Q: What is the target, and where does the binder sit?

A: It is Blo t 5, an allergen from the mite Blomia tropicalis. The binder, a nanobody, sits on a largely helical surface mixing hydrophobic and acidic side chains. All structures and binding changes here are computed predictions, not measurements.

Q: Here is the target: MKFAIVLIACFAASVLAQEHKPKKDDFRNEFDHLLIEQANHAIEKGEHQLLYLQHQLDELNENKSKELQEKIIRELDVVCAMIEGAQGALERELKRTDLNILERFNYEEAQTLSKILLKDLKETEQKVKDIQTQ

And the starting nanobody: EVQLLESGGGLVQPGGSLRLSCAASGFFLIYHAMSWVRQAPGKGPEWVSGISAARGNTYYADSVKGRFTISRDNSKNTLYLQMNSLRAEDTAVYYCARLRGFPPGGDIDYRGQGTLVTVSS

The predicted pose of the binder on its target:
Amino acid sequence: MKFAIVLIACFAASVLAQEHKPKKDDFRNEFDHLLIEQANHAIEKGEHQLLYLQHQLDELNENKSKELQEKIIRELDVVCAMIEGAQGALERELKRTDLNILERFNYEEAQTLSKILLKDLKETEQKVKDIQTQ
Amino acid sequence: EVQLLESGGGLVQPGGSLRLSCAASGFFLIYHAMSWVRQAPGKGPEWVSGISAARGNTYYADSVKGRFTISRDNSKNTLYLQMNSLRAEDTAVYYCARLRGFPPGGDIDYRGQGTLVTVSS
């Protein structure tokens, strides 16, 4: 999956979700503000999925359903792809030499969060894959 | 449901030390900027210290810099404030707060009930 295509789709969908926005004053232009807003939205979705997975793992360990296992993996794949798309965009923007101190801080924070969250999601996905089902 | 539960407050002599704890549930600390805020009797809230999300950069008000240390233990989902060289003016109720945005300027979206610190002879 190409990060640029996934990022554009995620940005379009997430523009309508406004619960956890960086402040507009941190960014001098609308593109940078929308980019960080959408990256943070993907991160928020990833955290929510990781919290929800704690409950799904209890059910999976108890009943060993292959159908549930595959559903959990598909859901994790979607969220990981959204975060990977955001990572690509953040990496490109952090190469800019025109970022002010607040813009750079916000991009670096999102980049670090996405790396740690993606690692946690993929480690948990591997644990789900390792559960013997059926 | 997000919950923040502060503990570790108490009575301490000037020059003494305390460590405050804030147990978080309903979210993972590593993904959120956090702050300590205090309110002395008869005064408004005062920002004390903050820690950025995953990177863990720390920030301090000038009144506590060099004496207080903010930290977190992500495995226990717990935020800490180590307070050294305490003074009478540090007497306050201390609140743990989750921030929306970047410290020190982030908005508080959740806070706990607080823990009382009294510095007195």

How do they meet?

A: Numbering sequentially along each chain, CDR1's Phe28 rests on target Leu50 and Leu51, while its Tyr31 and His32 hydrogen-bond to target Asp120 and Glu47 respectively. CDR2 lies against target Glu108, Thr112 and Leu113.

Q: In the first round, do the binder swaps Phe27→Lys and His32→Arg favour binding or disfavour it?

A: They strongly disfavour predicted binding. In CDR1, Phe27 only grazes the target, but His32 bonds to target Glu47. Arginine suits that acid in charge, yet may be too long. The variant has no reliable placement, so this is conjecture.

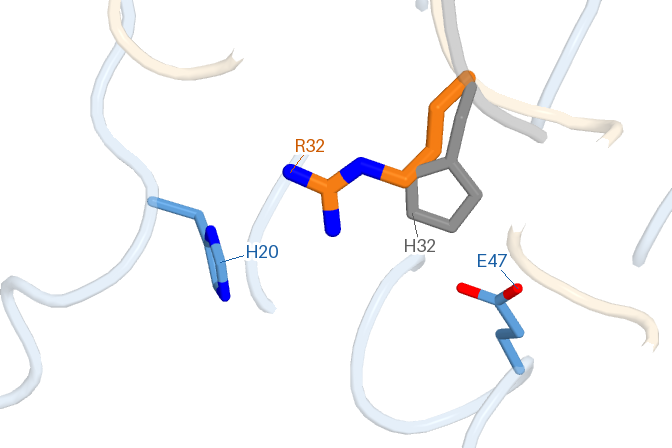
His32→Arg near target His20 and Glu47, with the old side chain gray, the new one orange and target residues blue. These views use one predicted model apiece and draw its polar contacts as dashes; a bond that most other predictions lack is treated as absent in the text.

Q: Is binding lower or higher after Phe28→His, His32→Asn and Asp107→Val?

A: Much lower, as modelled, with no settled pose. Asp107 in CDR3 has no regular partner, so suspicion falls on CDR1: polar histidine probably suits the target's leucines less than Phe28 does, and asparagine offers target Glu47 less surface.

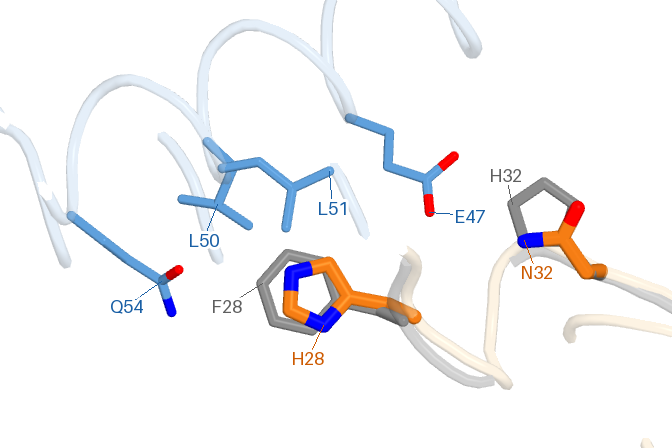
Phe28→His and His32→Asn beside target Glu47, Leu50 and Leu51.

Q: Describe the change in predicted affinity from Arg100→Lys and Asp109→Pro.

A: Predicted affinity holds steady, and the start remains the running best. The pose moves, but these CDR3 positions have little to lose: only Arg100's faint contact with target His20 and Lys21.

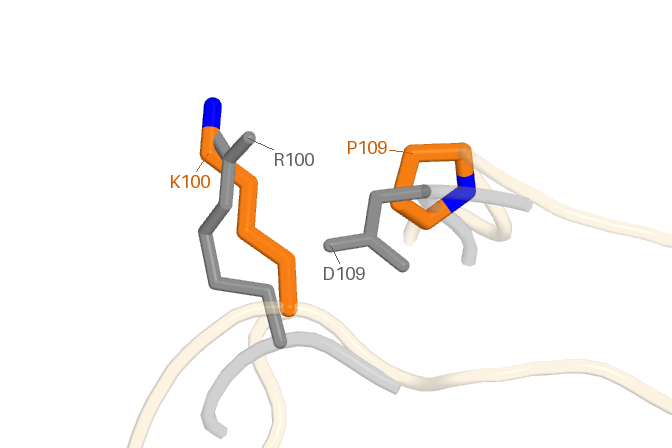
Arg100→Lys and Asp109→Pro in the binder.

Q: How's binding affected by Tyr31→His, Phe102→Ile and Asp107→Gln?

A: Very negatively, in the prediction, leaving the placement uncertain. Tyr31 lies against target Glu47 and Leu117 while bonding to Asp120, a span histidine may not cover. The two CDR3 positions make little contact beforehand, though their swaps could contribute.

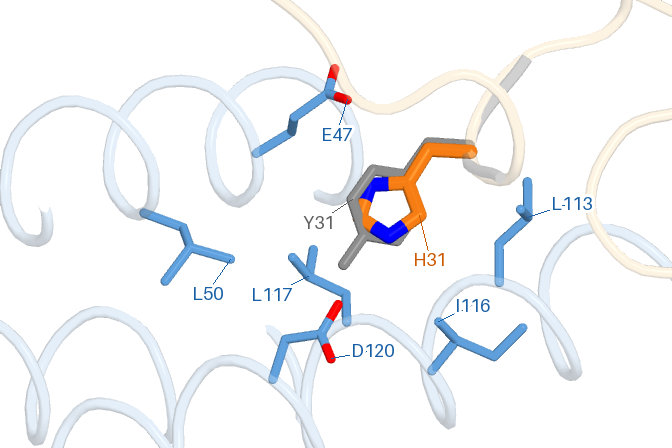
Tyr31→His among target Glu47, Leu117 and Asp120.

Q: How would you characterise the impact of Tyr31→Phe, Ala54→Ile and Tyr59→Asp on the bound state?

A: The modelled bound state is greatly destabilised, and no dependable pose emerges. Phenylalanine lacks the hydroxyl that bonds to target Asp120. In CDR2, isoleucine may crowd target Thr112 and Leu113, while aspartate would put charge near target Phe105.

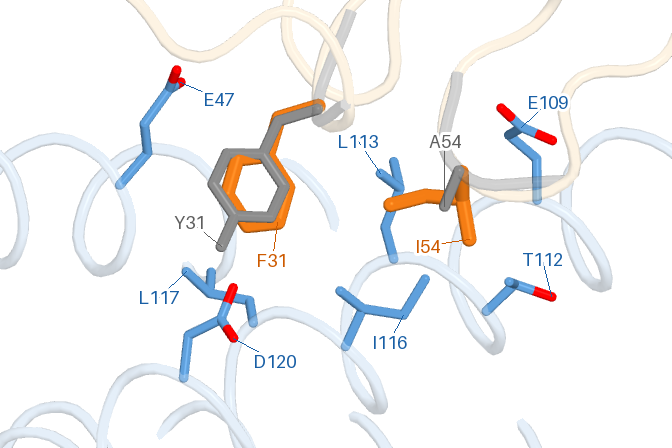
Tyr31→Phe and Ala54→Ile with target Thr112, Leu113 and Asp120.

Q: Do Ala54→Asp, Arg55→Gln and Arg100→Met favour binding or disfavour it?

A: Neither, the prediction suggests, so they aren't kept. Position 54 retains target Thr112 but loses Leu113, position 55 loses its salt bridge to target Glu108, and Met100 merely skims target lysines. The binder shifts and its Phe28 gains target Gln54, perhaps compensating.

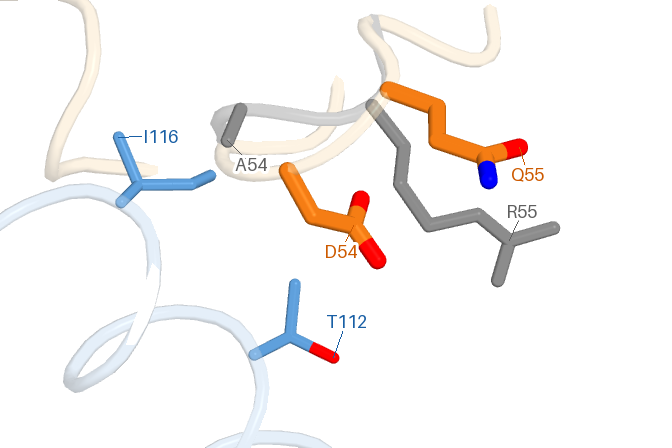
Ala54→Asp and Arg55→Gln near target Thr112 and Ile116.

Q: Is binding lower or higher after Ala54→Tyr and Asn57→Val?

A: Predicted binding is lower. Asn57 in CDR2 has no stable contact, whereas Ala54 sits against target Thr112 and Leu113. A tyrosine ring may not fit there, but the pose is too uncertain to tell.

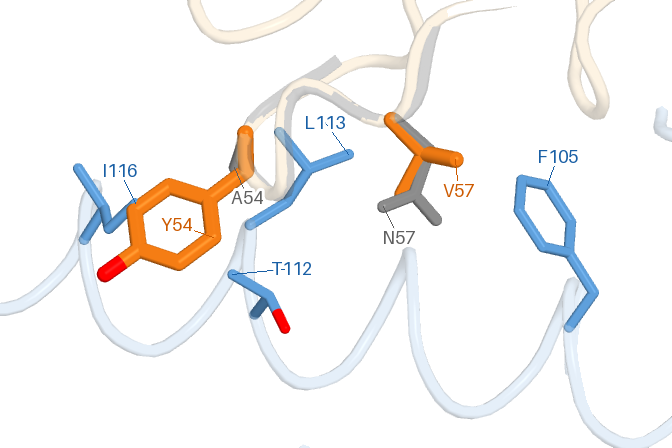
Ala54→Tyr and Asn57→Val near target Phe105, Thr112 and Leu113.

Q: What happens to predicted affinity with Gly105→Phe and Asp109→Glu?

A: Predicted affinity rises, making this the running best. In CDR3, Gly105 only brushes target Lys23, whereas phenylalanine meets target Ile8, Phe11 and Ala12, plausibly burying hydrophobic surface. The binder's new glutamate finds no steady partner. As the pose adjusts, binder Arg55 gains target Glu109, and binder Phe102 settles against target Ile36 and Asn106.

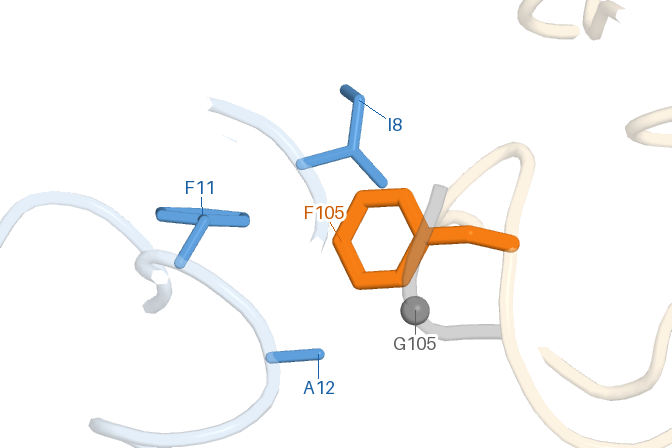
Gly105→Phe with target Ile8, Phe11 and Ala12.

Q: How's binding affected by adding Phe102→Tyr and Pro103→Leu?

A: Positively, as predicted, and both carry forward. Tyr102 gives up target Ile36 and Asn106, keeps Glu109, Ala110 and Leu113, and hydrogen-bonds to Asn40. Leu103 retains proline's contact with target Phe105 and also reaches target Leu102. Either the new bond or the wider hydrophobic contact could be responsible.

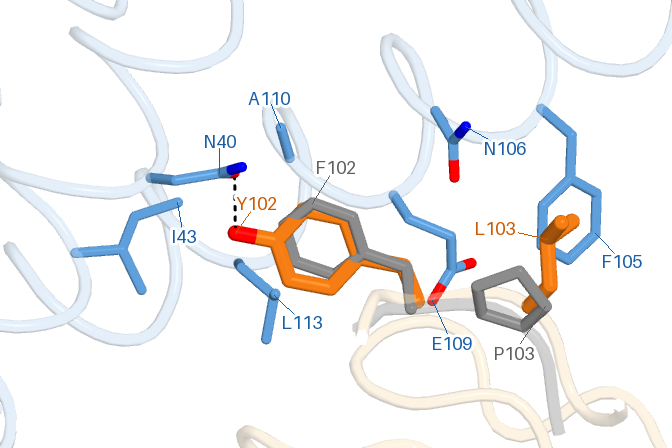
Phe102→Tyr and Pro103→Leu among target Asn40, Phe105 and Leu113.

Q: What do Leu103→Pro and Phe105→Asp do to the bound state?

A: It is predicted to be heavily destabilised. Position 103 loses target Leu102 and Phe105. The binder's own Phe105, by now only grazing target Leu102, becomes an aspartate skimming target Lys21. The binder moves, and its Tyr31 loses target Leu50 and Leu113. This loop seems to benefit from hydrophobic bulk.

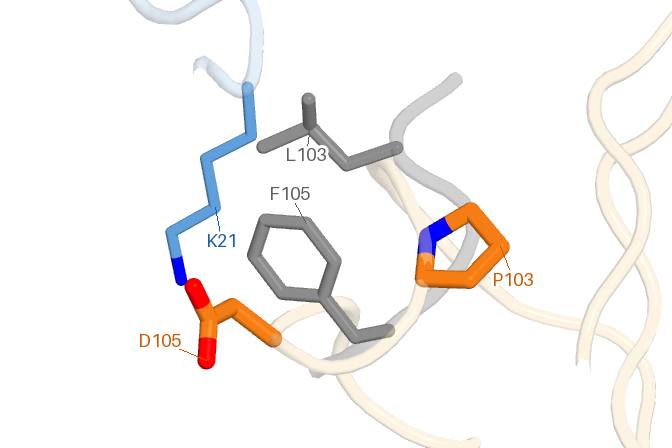
Leu103→Pro and Phe105→Asp with target Lys21.

Q: Do Arg55→Glu and Pro104→Tyr favour binding or disfavour it?

A: They disfavour it in the model. Arg55 forms salt bridges with target Glu108 and Glu109. Glutamate, presumably repelled, pairs instead with target Lys2 in an altered pose. Meanwhile, position 104 trades packing against target Phe105 for glancing contact with Cys10 and Phe11.

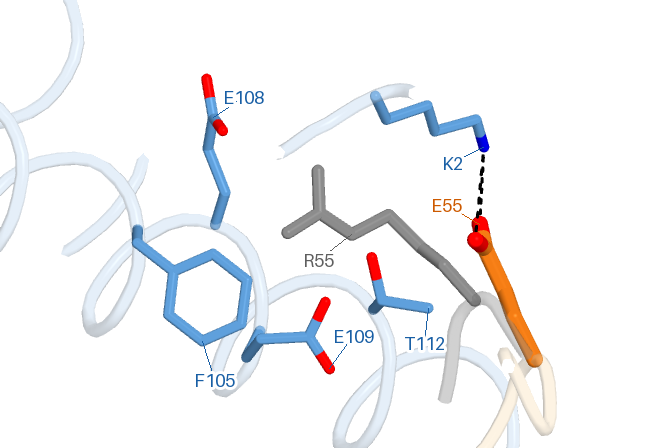
Arg55→Glu with target Lys2, Glu108 and Glu109.

Q: Is binding lower or higher after His32→Asn and Pro104→Ile?

A: Far lower, by prediction. Asn32 keeps the hydrogen bond to target Glu47 but loses the ring's packing, and position 104 switches from target Phe105 to Phe11. New contacts also appear, with target Leu7 and Ile43, so the contacts don't fully explain so large a drop.

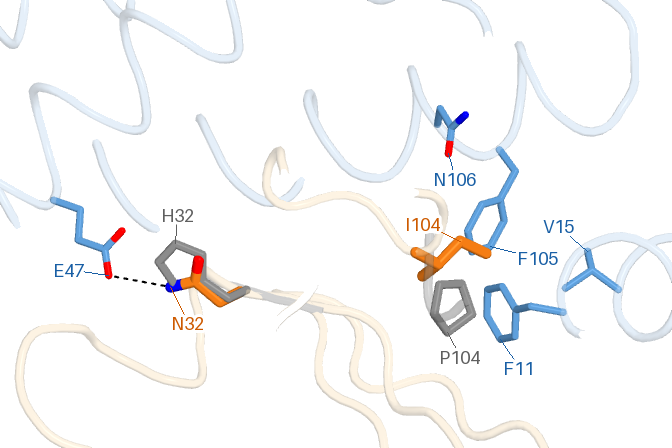
His32→Asn and Pro104→Ile with target Phe11, Glu47 and Phe105.

Q: Describe the change in predicted affinity from Leu103→Asp, Phe105→Glu and Asp107→Tyr.

A: Predicted affinity falls sharply, with no trustworthy pose. Position 107 has no regular contact to lose. The other swaps would bring two acids toward target Leu102 and Phe105, where burying charge is probably costly.

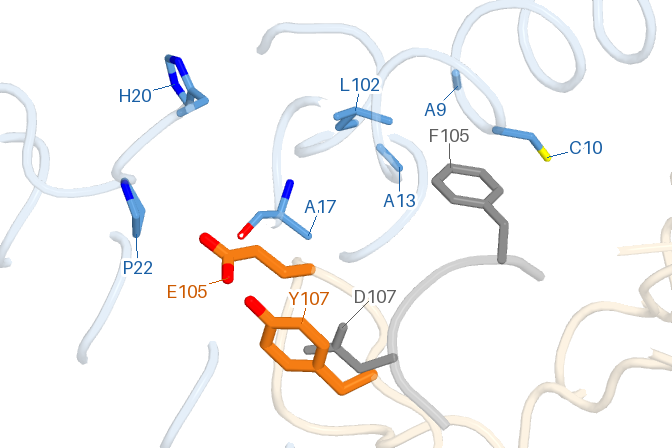
Phe105→Glu and Asp107→Tyr near target Ala13, His20 and Leu102.

Q: How's binding affected by Tyr31→Trp and Phe105→Tyr?

A: Very negatively, as computed, and the binder cannot be placed reliably. Tyr31 nestles among target Leu50, Leu113 and Leu117 while bonding to Asp120. Tryptophan is bulkier and lacks that hydroxyl, making it the likelier cause, since binder Phe105 makes only marginal contact.

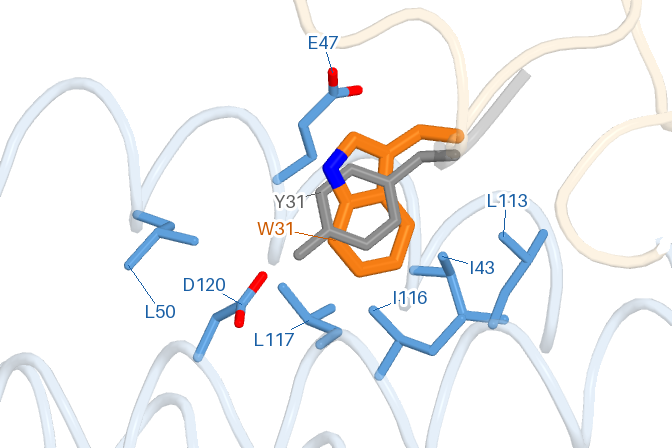
Tyr31→Trp among target Leu50, Leu113, Leu117 and Asp120.

Q: How would you characterise the impact of Tyr31→Val, Ser52→Tyr and Ala54→Ile?

A: The predicted bound state is severely destabilised, its geometry unclear. Valine cannot supply Tyr31's bond to target Asp120. The larger CDR2 side chains may also crowd the places where Ser52 meets target Phe105 and Ala54 meets target Thr112 and Leu113.

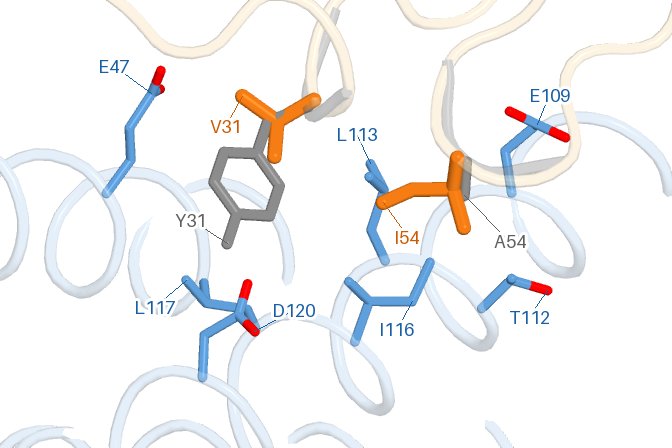
Tyr31→Val and Ala54→Ile with target Thr112, Leu113 and Asp120.

Q: Do Leu29→Ile, Asn57→Ile and Tyr102→Phe favour binding or disfavour it?

A: They favour predicted binding, giving a new running best. Phe102 gives up the hydrogen bond to target Asn40 but adds Ile36 and Ile43, neighbours suited to a nonpolar ring. Position 29 stays out of contact, and Ile57 just reaches target Glu109. The pose changes too: framework Trp47 gains target Ala13, while binder Ile30 leaves target Ile116. No single swap can take the credit for this round.

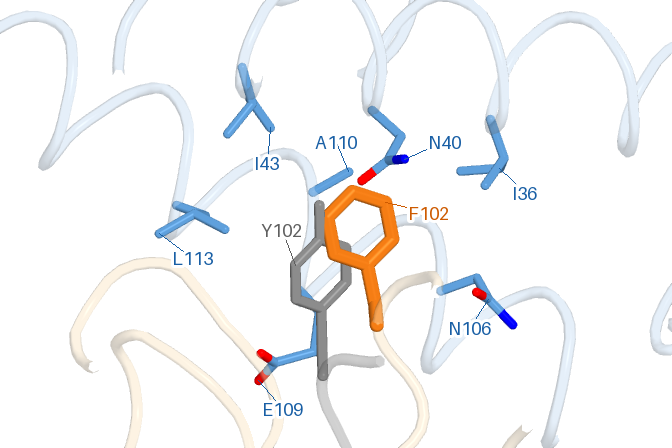
Tyr102→Phe among target Ile36, Asn40 and Ile43.

Q: Is binding lower or higher after Ile29→Phe, Ala33→Gly and Arg100→Lys?

A: Much lower in the model. Arg100 now has a salt bridge to target Glu37, which lysine fails to keep as the pose moves. That could explain why lysine is tolerated earlier, with no bridge to lose. Positions 29 and 33 have no steady target contact either way, but their swaps might reshape CDR1.

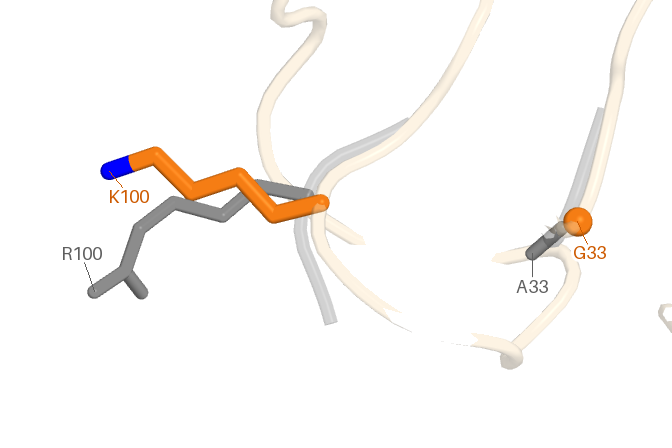
Arg100→Lys and Ala33→Gly in the binder.

Q: Which design is best overall?

A: The one carrying Leu29→Ile, Asn57→Ile, Pro103→Leu, Gly105→Phe and Asp109→Glu, with Phe102 restored. It is predicted to bind far better than the start, through a confidently modelled interface.

Its sequence is: EVQLLESGGGLVQPGGSLRLSCAASGFFIIYHAMSWVRQAPGKGPEWVSGISAARGITYYADSVKGRFTISRDNSKNTLYLQMNSLRAEDTAVYYCARLRGFLPFGDIEYRGQGTLVTVSS

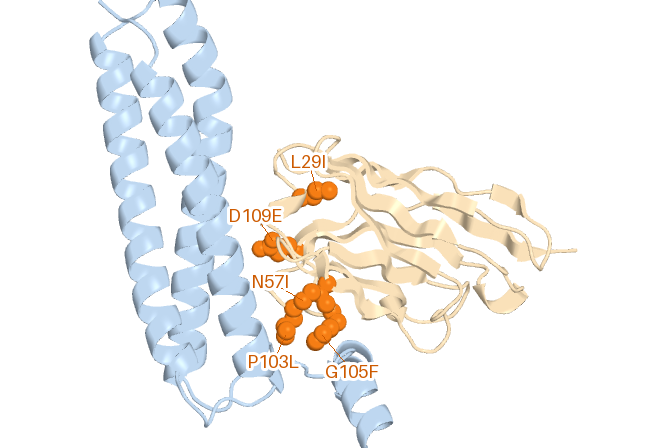
The whole final complex, with the target pale blue, the binder pale orange and side chains that differ from the start as orange spheres.

Q: So what does this target want from a binder?

A: In CDR1, the predictions favour Phe28 against the target's leucines, Tyr31 reaching target Asp120, and His32 on target Glu47. In CDR2, they favour small residues at 52 and 54, and Arg55 facing target Glu108 and Glu109. In CDR3, they favour Arg100 beside target Glu37, then a hydrophobic stretch: Phe102 on target Ile36 and Ile43, Leu103 and Pro104 on target Phe105, and the binder's Phe105 on target Ala12 and Leu102.

Since the swaps come in groups, each preference is an inference. Still, the predictions argue against replacing those CDR1 rings, adding bulk at binder position 54, or putting acids at 55, 103 or 105.